The binder covers a patch of β-strands and neighbouring loops on a YwqK family antitoxin from Ruminococcus albus, a surface that mixes aromatic, aliphatic and charged side chains. The binder is a nanobody, numbered sequentially along its chain.

Target sequence: MKPSEIDVLSKEYVIEHGTEFHGEEICWGGDYGDLVCSSEGVPFTGLLFELYRNGNLAYYSYYEKGRQHGLSIRFHVSGNIESCGVFAGGFPVGKSYEWYDSGKLKLIRDHYKNDYHYKYTEYDENEDIVRQGEA

Starting nanobody: QVQLVESGGGLVQPGGSLRLSCAASGIDIEDLTVGWYRQAPGKQRELVARSNLRGNTNYADSVKGRFTISRDNDKSTVYLQMNSLKPEDTAVYYCNILRHPASPGYDFNSWGQGTQVTVSS

All structures and binding outcomes here come from computed models of the complex, not from measurements. Each design mutates the template, the best design so far, and is compared with it. The first template is the starting nanobody, which the model cannot place reliably on the target.

## Design 1

Q: What does T57H do in CDR2?

A: Predicted binding is weaker. An imidazole ring replaces a small hydroxyl side chain, but neither version docks reliably, so contacts cannot explain the result.

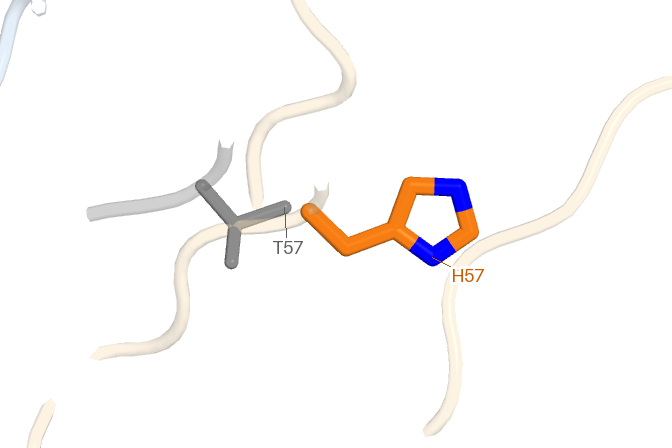
T57H, with no target residue near enough to draw; close-ups show old side chains in gray, new ones in orange and target residues in blue. In every panel, a dashed line is a polar contact in that particular model; the discussion ignores those that don't recur across predictions.

## Design 2

Q: How does N109L in CDR3 fare?

A: It is expected to hurt. Trading a polar amide for a hydrophobic side chain leaves the placement uncertain.

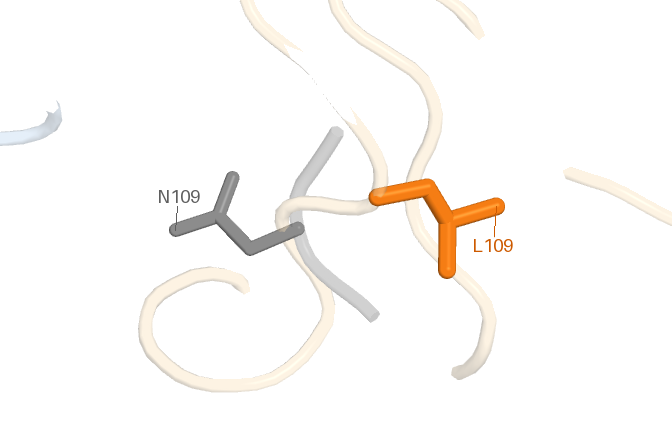
N109L, with the old binder laid onto the new pose and no target residue near enough to draw.

## Design 3

Q: What follows from R54K in CDR2?

A: The nanobody is less likely to bind, by the model. Lysine keeps a long, positive side chain here, and there is still no dependable pose.

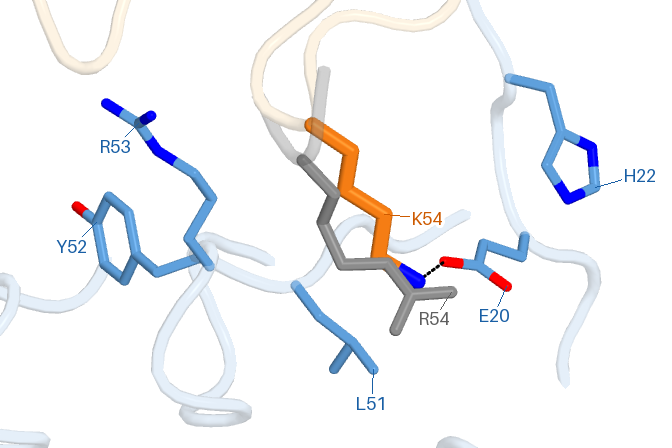
R54K with target E20, H22, L51, Y52 and R53.

## Design 4

Q: What is the effect of R99L+Y106R in CDR3?

A: The pair is predicted to destabilize the complex. It moves a positive charge along the loop and removes an aromatic ring. Docking remains unresolved, and neither mutation can be singled out.

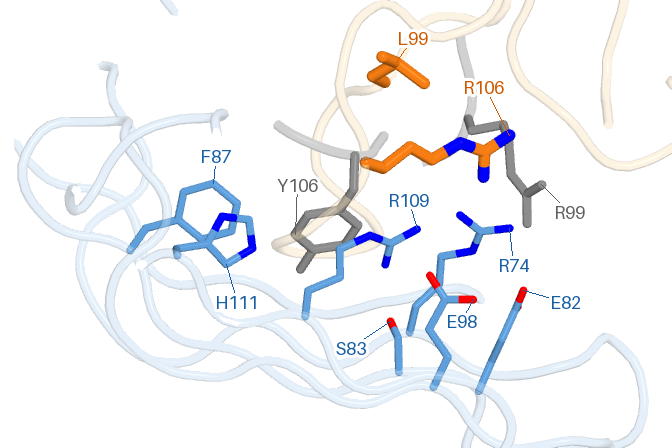
R99L+Y106R with target R74, E82, F87, E98 and R109.

## Design 5

Q: How does N52K+A102W, spanning CDR2 and CDR3, compare?

A: Predicted binding weakens. The mutations add charge and bulk, without giving a trustworthy interface to interpret.

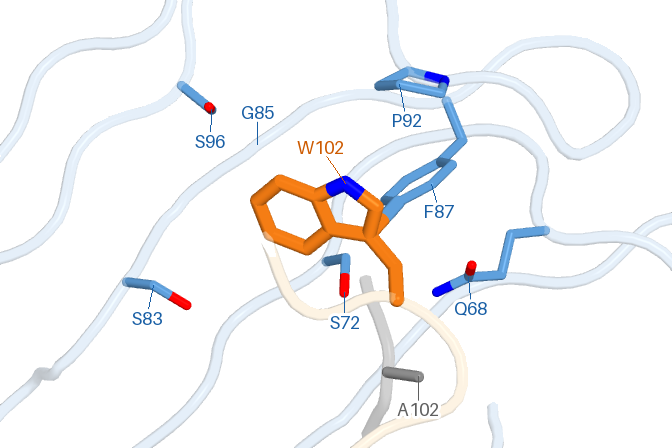
A102W with target Q68, S72, F87 and P92, the old binder laid onto the new pose.

## Design 6

Q: What about N52H in CDR2?

A: This is expected to hurt. Histidine is larger than asparagine, but with the pose unsettled the cause is unclear. The starting nanobody is still the template.

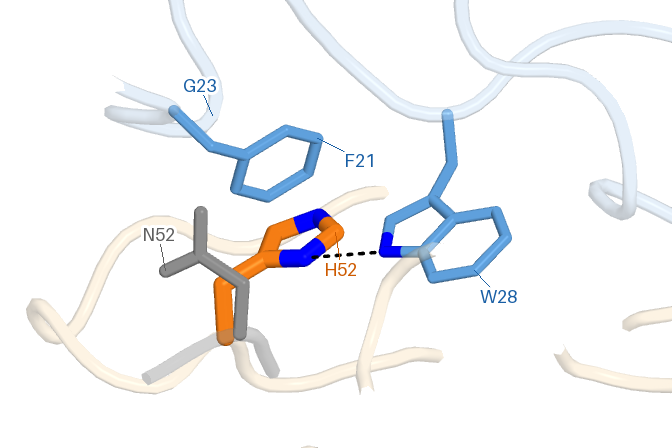
N52H with target F21, G23 and W28, the old binder laid onto the new pose.

## Design 7

Q: What does R54S do in CDR2?

A: Predicted binding is stronger, and this becomes the template. The nanobody now takes a definite position, with S54 grazing target E50, L51 and R53. Since serine contributes little contact and lysine fared poorly, the benefit may come from removing a long, positive side chain near target R53.

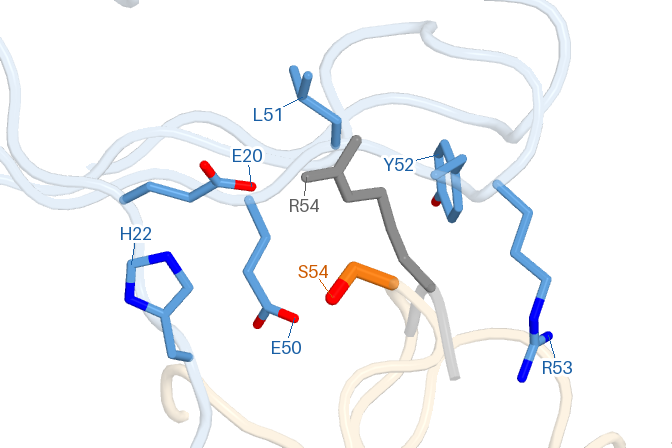
R54S with target E50, L51, Y52 and R53.

## Design 8

Q: How does P104W in CDR3 fare?

A: It is predicted to destabilize the complex. The template's P104 rests against target F87 and S96, whereas the mutant has no reliable placement. Tryptophan may be too large, or the loop may need proline's rigidity.

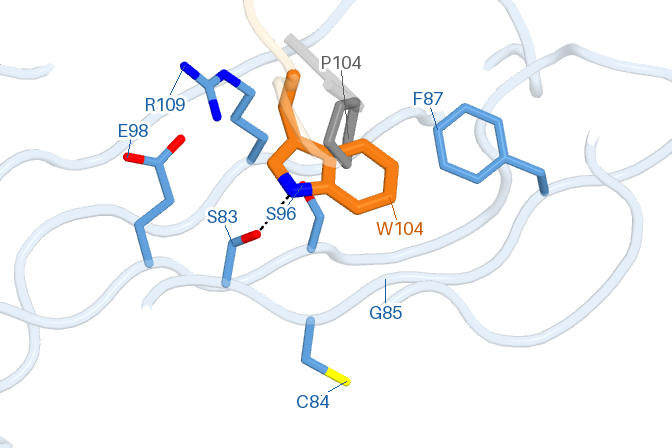
P104W with target F87, S96, E98 and R109.

## Design 9

Q: What follows from L53V+D107F, in CDR2 and CDR3?

A: Binding is less likely, by the model. In the template, L53 lies against target E50, Y52 and Y59, and D107 against target Y116. The mutant no longer docks convincingly. Valine may reach less far, but the added phenylalanine could equally be responsible.

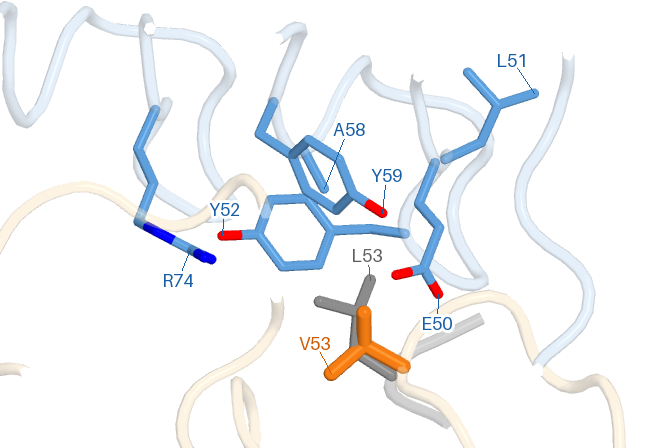
L53V with target E50, Y52 and Y59, the variant laid onto the earlier design's pose.

## Design 10

Q: What is the effect of G55S in CDR2?

A: The mutation is expected to hurt. G55 only brushes target R53, yet with serine the pose becomes uncertain. The loop may need a backbone shape that glycine adopts more easily.

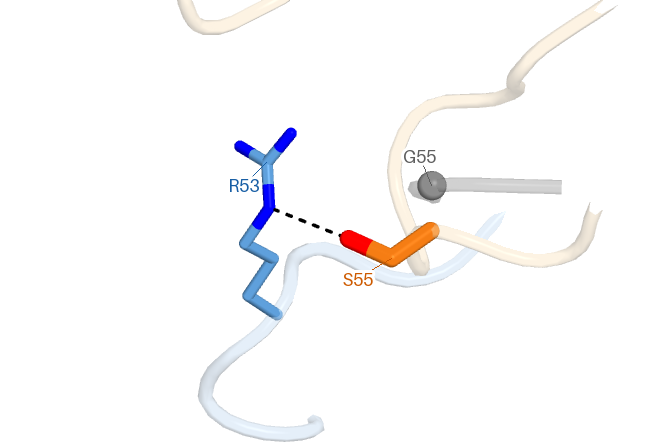
G55S with target R53.

## Design 11

Q: How does S54N+Y106S, in CDR2 and CDR3, compare?

A: Predicted binding is about the same, and the template stays. Like serine, N54 makes only glancing contact, now with target E20, L51, Y52 and R53. Shortening Y106 removes a faint touch on target Y116. Both positions seem peripheral at this stage, though opposing effects could cancel.

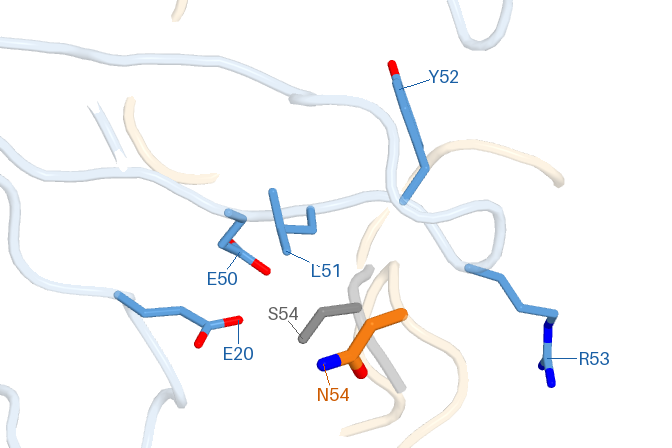
S54N with target E20, L51, Y52 and R53.

## Design 12

Q: What does N52T+L53I do in CDR2?

A: Predicted binding is far stronger, and both mutations carry forward. T52 keeps the hydrogen bond that N52 made to target E50, though it packs less against that residue. I53 keeps leucine's contacts with target E50, Y52 and Y59 and adds a backbone hydrogen bond to E50.

Both new residues are β-branched, which may hold the backbone where the carboxylate can reach it. Neither is tested alone, so the credit belongs to the pair.

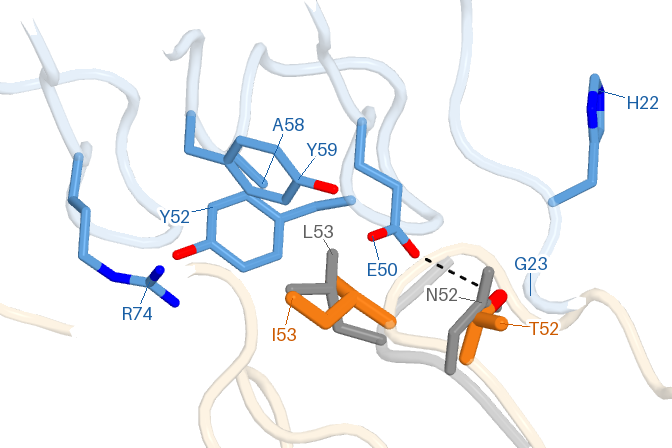
N52T+L53I with target E50, Y52, A58 and Y59.

## Design 13

Q: How does F108R in CDR3 fare?

A: It is predicted to destabilize the complex greatly. F108 has no persistent target contact in the template, while R108 leans on target Y116 and the pose shifts. Binder H100 moves from target F21 to Y59, and binder Y106 meets target R109.

Meanwhile, the backbone hydrogen bonds from binder P101 to target R74 and from binder A102 to target Q68 disappear. Phenylalanine may support the loop shape that allows them.

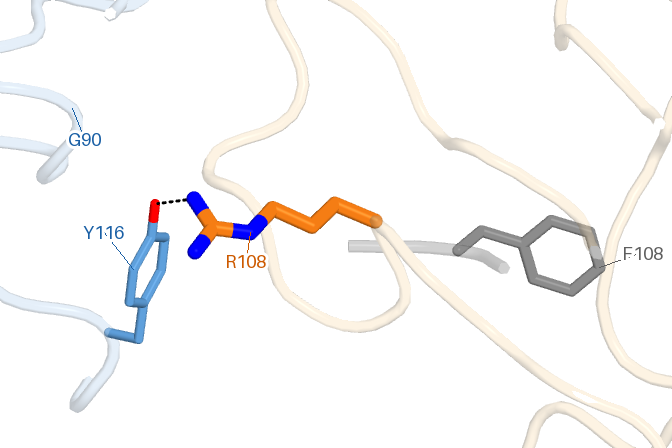
F108R with target G90 and Y116.

## Design 14

Q: What follows from H100L in CDR3?

A: It is predicted to stabilize the complex and joins the template. Leucine keeps histidine's contact with target F21 and its backbone hydrogen bond to target R74, and also reaches target L48. A nonpolar side chain probably suits these hydrophobic neighbours better than an imidazole.

Elsewhere, binder D31 gains a salt bridge with target R74, binder I53 meets target A58, and binder L98 meets target I26. Binder P104 loses touch with target S96.

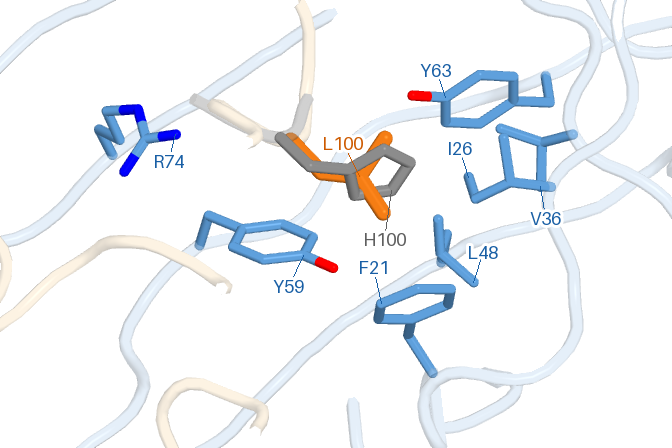
H100L with target F21, I26, L48, Y59 and R74.

## Design 15

Q: What is the effect of S103N in CDR3?

A: Predicted binding is weaker. S103 skims target R74 and Y116, while N103 skims target S83, E98 and R109. Such light contacts do not explain the loss.

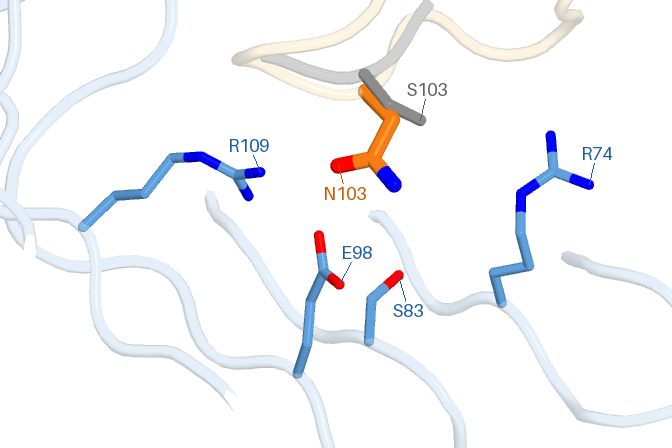
S103N with target R74, S83, E98 and R109.

## Design 16

Q: How does E30V+I53Y, in CDR1 and CDR2, compare?

A: The design is far less likely to bind, by the model. V30 loses the contact E30 made with target V77. Y53 still sits against target Y52, A58 and Y59 and forms a hydrogen bond to target R74, but gives up the packing and backbone hydrogen bond with target E50.

Binder D31 loses both target Y52 and its salt bridge with R74, and binder L100 trades target L48 for Y59. The larger ring may disturb this network, although E30V could share the blame.

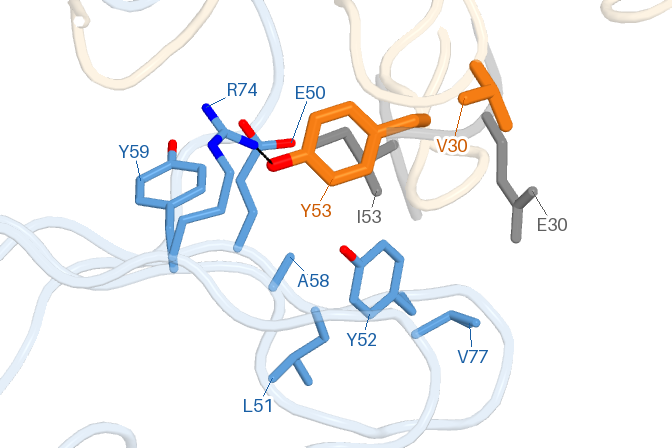
E30V+I53Y with target E50, Y52, Y59, R74 and V77.

## What the target wants

The best design overall is design 14, which carries N52T+L53I+R54S+H100L. It has a well-defined modelled interface and far stronger predicted binding than the start.

Final nanobody: QVQLVESGGGLVQPGGSLRLSCAASGIDIEDLTVGWYRQAPGKQRELVARSTISGNTNYADSVKGRFTISRDNDKSTVYLQMNSLKPEDTAVYYCNILRLPASPGYDFNSWGQGTQVTVSS

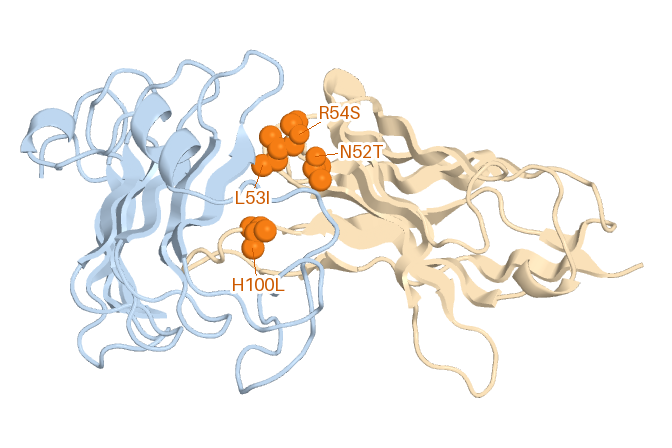
The final complex, with the target in pale blue, the binder in pale orange and side chains that differ from the start as orange spheres.

In CDR2, the predictions favor T52 paired with I53, a medium-sized hydrophobic residue that fits against target Y52, A58 and Y59 while its backbone bonds to target E50. They favor a short, neutral side chain at binder position 54 and glycine at 55. Binder R50 and N58 add hydrogen bonds to the target loop from H22 to E24.

In CDR3, they favor nonpolar packing: binder L98 on target I26, L100 on F21 and L48, P101 on Y59 and S61, and P104 on F87, P92, H111 and Y116. The backbone of this loop bonds to target R74, Q68 and R109, and binder D31 in CDR1 offers R74 an acidic partner. In the final model, binder Y106 also bonds to target E98, F108 touches target D34, and framework W111 rests on target W28.

The predictions disfavor a long positive side chain at binder position 54, asparagine at 103, tryptophan at 104, arginine at 108, and tyrosine at 53, at least alongside V30. Like charges remain close between binder D31 and target E82, and between binder R99 and target R74, but no design tests either in isolation.